User: The target is a bacterial addiction module toxin of the HicA family: MSRLPRGLPAKKVVRALARAGFYVRRRRGGSHMILRRDQPYAQVVVPDHRSLDTGTLDNILEGAGLTIDQFLDLL
The starting binder is a nanobody, numbered sequentially along its chain: EVQLVESGGGLVQAGGSLGLSCSASGLTFSAIFRGWYRQAPGKQREFVARINLVGDAIYADTVKGRFTISRDNAKNTVYLQMNSLKPEDTAVYYCSSTYPRGDDYWGQGTLVTVSS

Predicted structure:
Amino acid sequence: MSRLPRGLPAKKVVRALARAGFYVRRRRGGSHMILRRDQPYAQVVVPDHRSLDTGTLDNILEGAGLTIDQFLDLL
Amino acid sequence: EVQLVESGGGLVQAGGSLGLSCSASGLTFSAIFRGWYRQAPGKQREFVARINLVGDAIYADTVKGRFTISRDNAKNTVYLQMNSLKPEDTAVYYCSSTYPRGDDYWGQGTLVTVSS
């Protein structure tokens, strides 16, 4: 909790995920981005918001298979 | 099984340079982090450098400006260029690879000796 940044824009989260091998697979309805990593396979949904709450970020990291420490190193 | 093999260690005079490399095998995809750690006799293993998948690097303060980490993802190889070496850089250097879900792999180590 105290280690997850509050209010990160989706853009920064997408950049960190790209550094872990994810790419934008598609956009859904203009409000959500589907990010995929092919190996090992994972897919996460990132809301395209200016500010993401920590609960949303935590769910994204779990789906991406990233620890908090790994994510912080990728920002 | 992932296997990491370091090479390039040896004896070098203070002020000199040495390049280390570490190849990885056993997986078909690149690690999210590759890194170098070192352990001097009687001391704990310490962080030296780490590089993420897109090439952004982080260094220990003690090596900034002197060491450069790089990676070639096509060859599954990470490099450590060490310049302006000092006797305190003498250590066994270990390469590391970090995969999703916190899976870490380590090499056997390569000895670097810096003589005065």

Reply: All structures and binding outcomes here are computational predictions, and none has been measured.

User: If the first trial puts I32L in the binder's CDR1 and T98R in its CDR3, what would you anticipate for binding?

Reply: A predicted decline. Neither design has a reliable modelled pose, so contacts cannot explain the difference. The starting design remains the template, the best so far on which each trial builds.

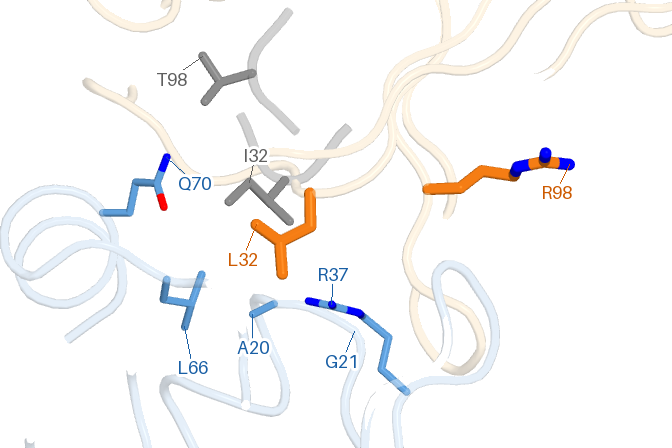
I32L and T98R with target A20, R37, L66 and Q70, showing old side chains in gray, new ones in orange and target residues in blue. Here and below, any dashes link polar atoms that lie close in one sampled model; the text counts only contacts that most of the models share.

User: Are N52F and D56E, both in CDR2, likely to make the binder stickier?

Reply: Yes, it is predicted to be stickier, and both edits enter the template. A credible pose now appears, with F52 resting against the target's R19 and L74, and E56 forming a salt bridge with R19. Arginine offers both a hydrocarbon stem and a positive tip, so a ring and an acid plausibly suit it, though their contributions cannot be separated here.

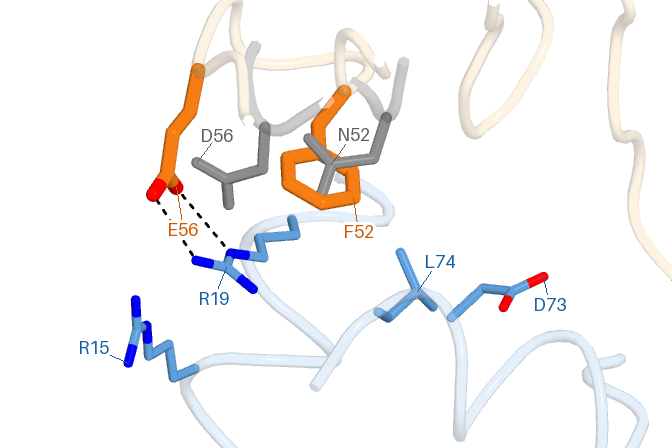
N52F and D56E with target R15, R19, D73 and L74.

User: Assuming a variant with F29V and E56K were built, would it beat the template?

Reply: Probably not; it falls far short in the predictions, so the template stays. F29 lies against the target's Q39 and P40, and E56 pairs with its R19, but the variant has no dependable pose. Putting a positive charge beside that arginine is a likely cause, although the smaller residue at 29 may contribute.

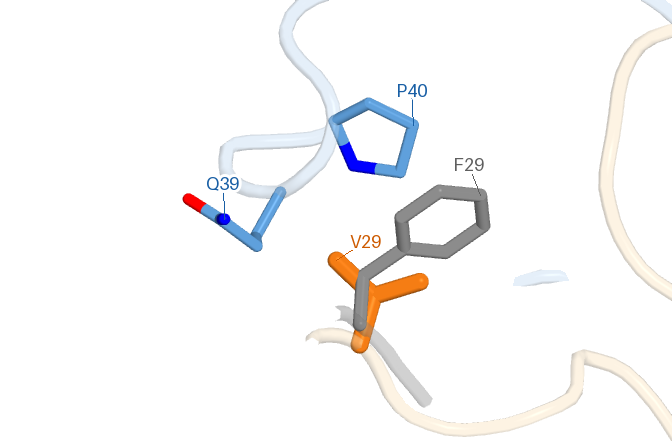
F29V with target Q39 and P40.

User: Does a variant with T98Q and P100H in CDR3 retain less affinity than the template?

Reply: No, its predicted affinity is about the same, and neither edit is kept. H100 sits against the target's P40 as the proline does, while Q98 only grazes the target's Q70, where T98 packs. Meanwhile, binder F33 and D104 gain contact with Q70, and binder I32 with the target's L74. These gains may offset the loss.

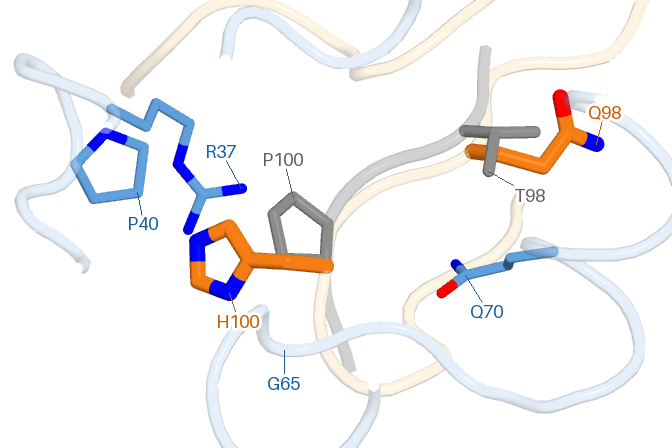
T98Q and P100H with target R37, P40, G65 and Q70.

User: So if I introduce F33A and E56T, does binding go down?

Reply: Yes, predicted binding drops sharply, and both edits are discarded. In the template, CDR1's F33 covers the target's D73 and L74, and E56 bridges to its R19. The variant gives up both the ring and the charge, and has no convincing pose. Either loss could be responsible.

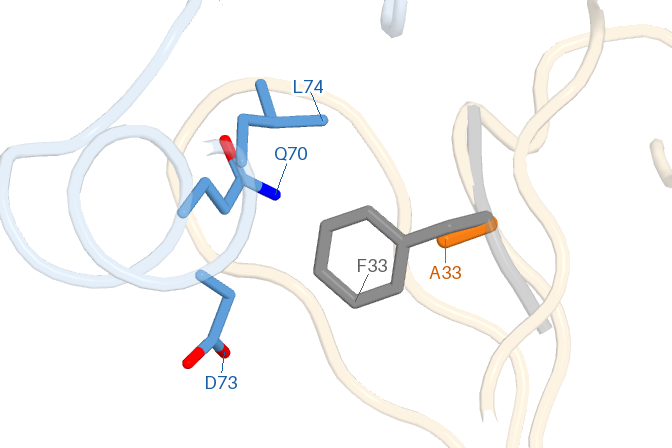
F33A with target Q70, D73 and L74, the variant overlaid on the template's pose.

User: What would you expect from I58K in CDR2 together with D103L in CDR3?

Reply: A predicted improvement, and both carry forward. I58 only brushes the target's R19, whereas K58 donates a hydrogen bond to the backbone of its L75, despite bringing a positive charge near R19. Position 103 makes only glancing contact with the target's Q70, before and after. The new hydrogen bond is a plausible benefit, but removing the acid at 103 may also matter.

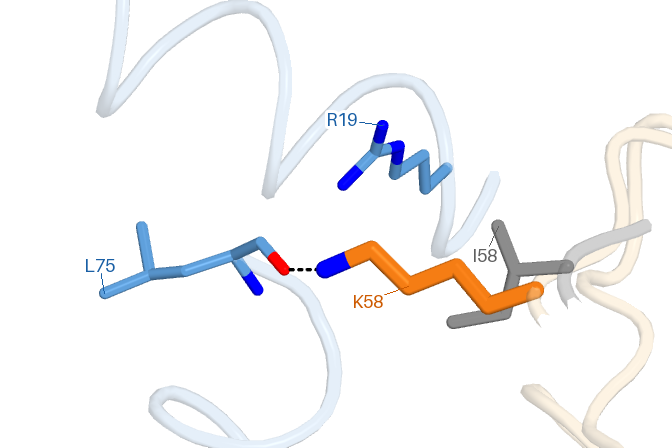
I58K with target R19 and L75.

User: Are E56Q and G102Q likely to make it stickier?

Reply: No, it is modelled as less sticky, so the template stands. E56 by now forms salt bridges with both R15 and R19 of the target, while neutral Q56 manages only a hydrogen bond to R19. In CDR3, Q102 preserves the glycine's backbone hydrogen bond to the target's Q70. The lost charge pairing is the visible cost, though a side chain at 102 could add to it.

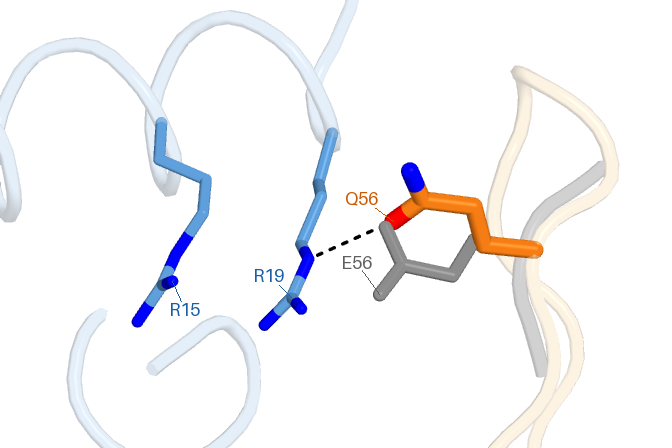
E56Q with target R15 and R19.

User: Would a variant carrying F29S and V54D beat the template?

Reply: Most likely, yes. Predicted binding improves, and this becomes the template. In CDR2, V54 skims the target's A18 and R19, whereas D54 packs against R19. Binder L53 also settles onto the target's A20, and K58 no longer crowds R19. An acid probably suits this positive patch, even without a salt bridge. F29 has only a faint contact with the target's P40 at this stage, so little seems lost when S29 makes no lasting contact.

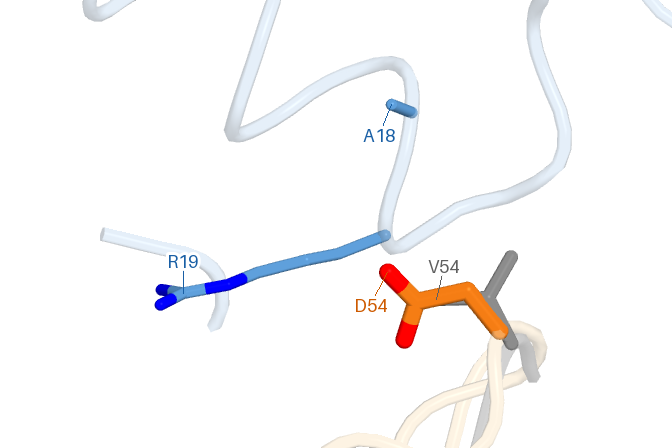
V54D with target A18 and R19.

User: Does a variant with G102K and L103R retain less affinity?

Reply: Yes, it is predicted to retain less, and the edits are dropped. Binder positions 102 and 99 both lose their backbone hydrogen bonds to the target's Q70, and R103 lacks even the leucine's light touch there. Binder R101 gains a hydrogen bond to the backbone of the target's G63 but approaches its positive R37, while K58 again nears R19. This suggests a shifted loop with poorer bonding and more repulsion.

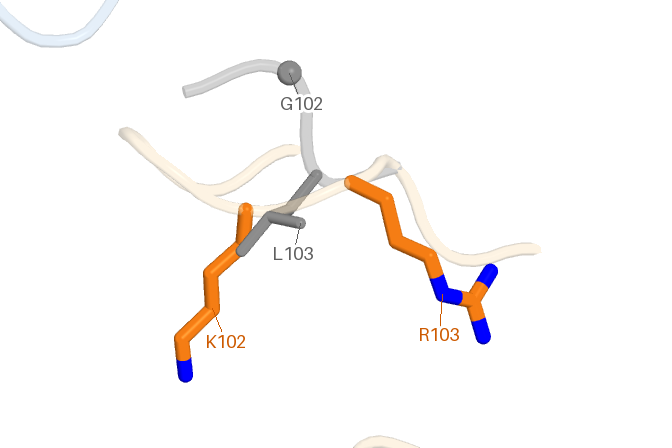
G102K and L103R, with the template overlaid on the variant's pose and no target residue near enough to draw.

User: If I introduce G102T alone, does binding go down?

Reply: Yes, it falls steeply in the predictions, so G102 stays. The backbone hydrogen bond to the target's Q70 gives way to a marginal contact. Binder R101 again reaches the target's G63, and the same like charges meet, R101 with target R37 and K58 with target R19. Glycine may permit a close approach or a backbone shape that side chains hinder, which fits the declines in the variants with Q102 and K102 too.

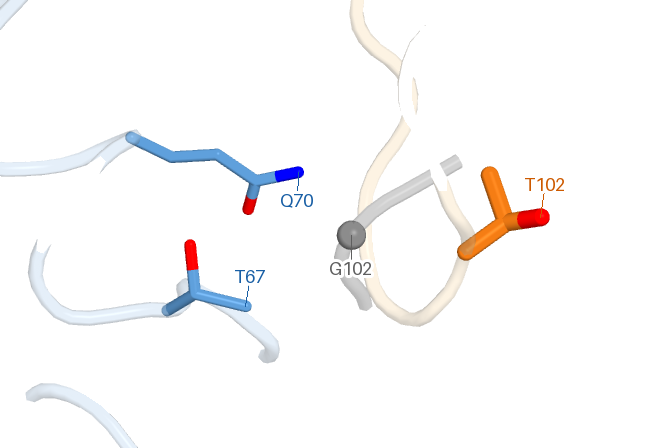
G102T with target T67 and Q70.

User: What would you anticipate from T98S?

Reply: An improvement in modelled binding, and S98 joins the template. Serine touches the target's Q70 more lightly than threonine does, but binder I32 and F33 now pack against Q70, and binder L53 against the target's G21. Removing a methyl group may let these neighbours settle closer. The larger R98 and Q98 bring no gain, though each comes with another edit.

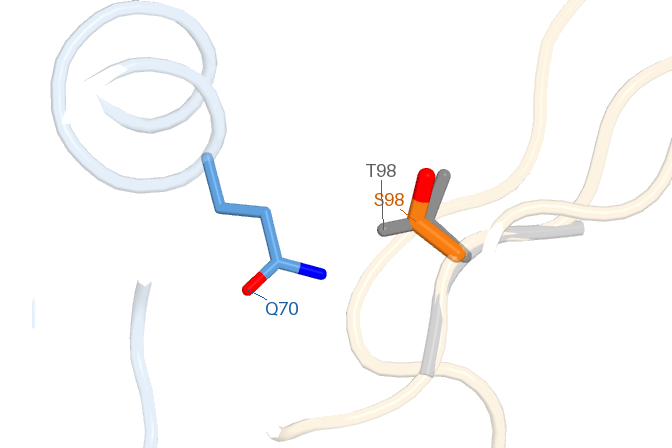
T98S with target Q70.

User: Are F52E and P100D likely to make the binder stickier?

Reply: No, it is predicted to be far less sticky, and neither is kept. F52 packs against the target's R19 and L74, and P100 against its P40, whereas the variant has no trustworthy pose. Both edits put a charge in place of a nonpolar contact, and burying charge is costly, so either could do the damage.

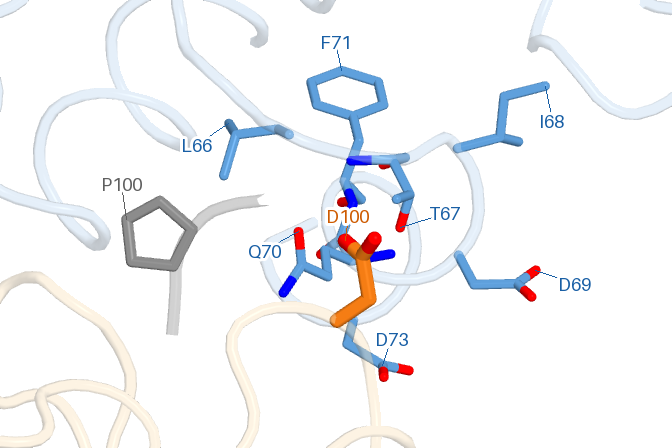
P100D with target L66, T67, D69, Q70 and D73, the variant overlaid on the template's pose.

User: Would F52D on its own beat the template?

Reply: Probably not; it is predicted to fall far short, so F52 stays. This single edit removes the ring from the target's R19 and L74 and leaves no reliable pose. Although an acid could in principle pair with R19, this position seems to need a nonpolar surface that also covers the leucine.

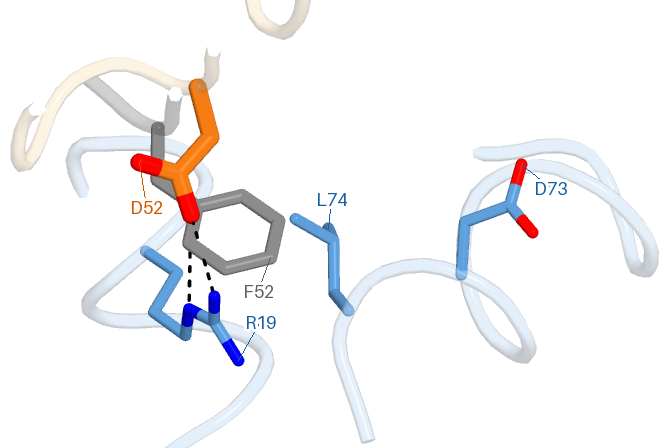
F52D with target R19, D73 and L74.

User: Does the F52V variant retain less affinity than the template?

Reply: Yes, far less in the predictions, and it is set aside. V52 still contacts the target's R19 and L74, but its surroundings rearrange. Binder I32 moves from the target's Q70 to L74, R50 loses its packing against D73, and L53 leaves G21. A new salt bridge and hydrogen bond from binder K58 to D73 do not make up the difference. Being nonpolar appears insufficient here, and the ring's size and flat shape probably matter too.

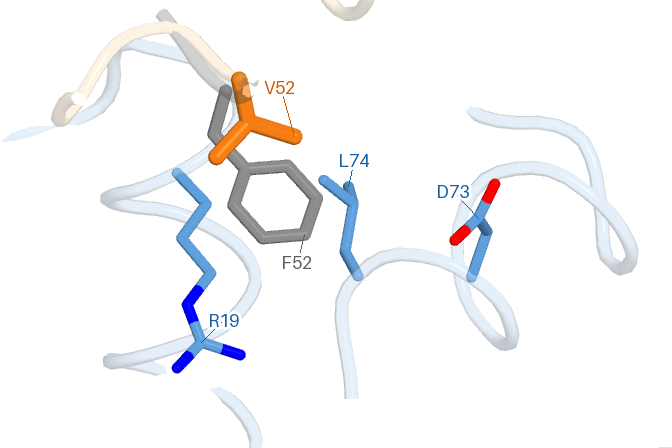
F52V with target R19, D73 and L74.

User: So if I introduce D54E and E56D, does binding go down?

Reply: No, predicted binding goes up, and both edits enter the template. Where D54 just packs against the target's R19, E54 also contacts A18, forms a salt bridge with R15 and makes a backbone-to-backbone hydrogen bond with R19. The shorter D56 keeps the salt bridges to both arginines. Extra reach at 54 is a plausible explanation, although the edits are only tested together.

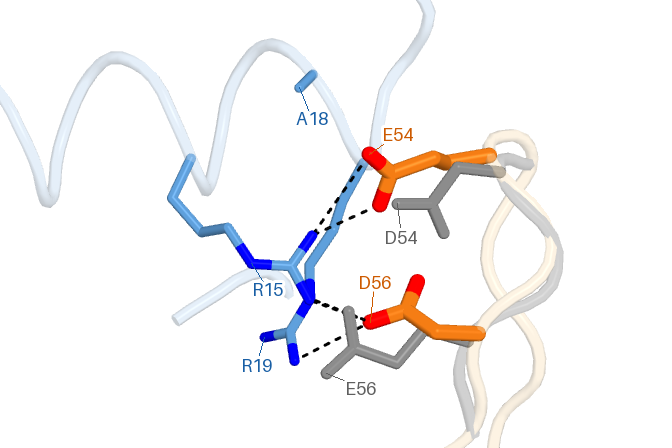
D54E and E56D with target R15, A18 and R19.

User: What outcome would you expect from I32V and R101K?

Reply: A predicted decline, leaving the template unchanged. V32 keeps the isoleucine's contact with the target's A20 but trades Q70 for L66 and L74. K101 retains the backbone hydrogen bond with the target's G65 but loses the arginine's packing there. Either smaller side chain might fit less snugly.

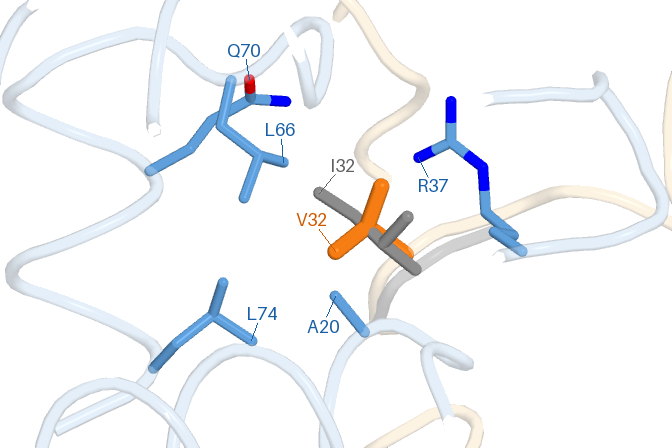
I32V with target A20, R37, L66, Q70 and L74.

User: Which design is best overall, and what does this target want from a binder?

Reply: The best is the template produced by D54E and E56D: EVQLVESGGGLVQAGGSLGLSCSASGLTSSAIFRGWYRQAPGKQREFVARIFLEGDAKYADTVKGRFTISRDNAKNTVYLQMNSLKPEDTAVYYCSSSYPRGLDYWGQGTLVTVSS

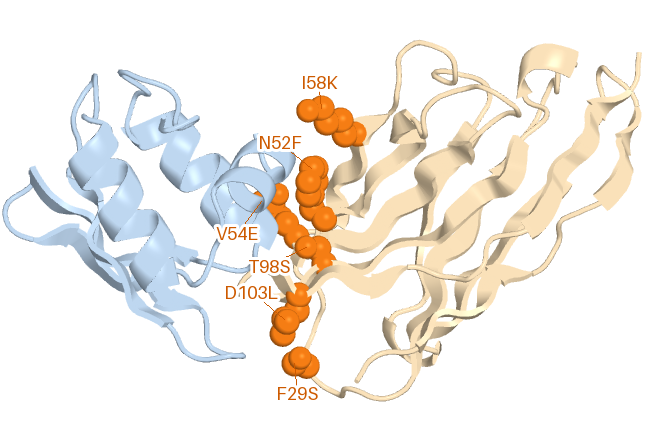
The whole final complex, with the target in pale blue, the binder in pale orange and side chains that differ from the start as orange spheres.

It differs from the start by F29S, N52F, V54E, I58K, T98S and D103L, with position 56 back at aspartate. Its interface is confidently modelled, and its predicted binding is far better than the start's.

The predictions favor acids at binder positions 54 and 56, facing the target's R15 and R19, and an aromatic ring at 52 across R19 and L74. Binder I32, F33 and L53 add nonpolar packing, together covering the target's A20, G21, Q70, D73 and L74. On the positive side, binder R50 pairs with the target's D73, and K58 bonds to the backbone of its L75.

In CDR3, they favor a small serine at 98, which hydrogen-bonds to the target's Q70 in the final model, and glycine at 102, whose backbone bonds to Q70 as that of Y99 does. Binder P100 and R101 rest against the target's P40 and G65, respectively.

The clearest things to avoid are an acid or a small side chain at 52 and threonine at 102. Paired edits also argue against other side chains at 102, removing the ring at 33, and neutral or positive residues at 56.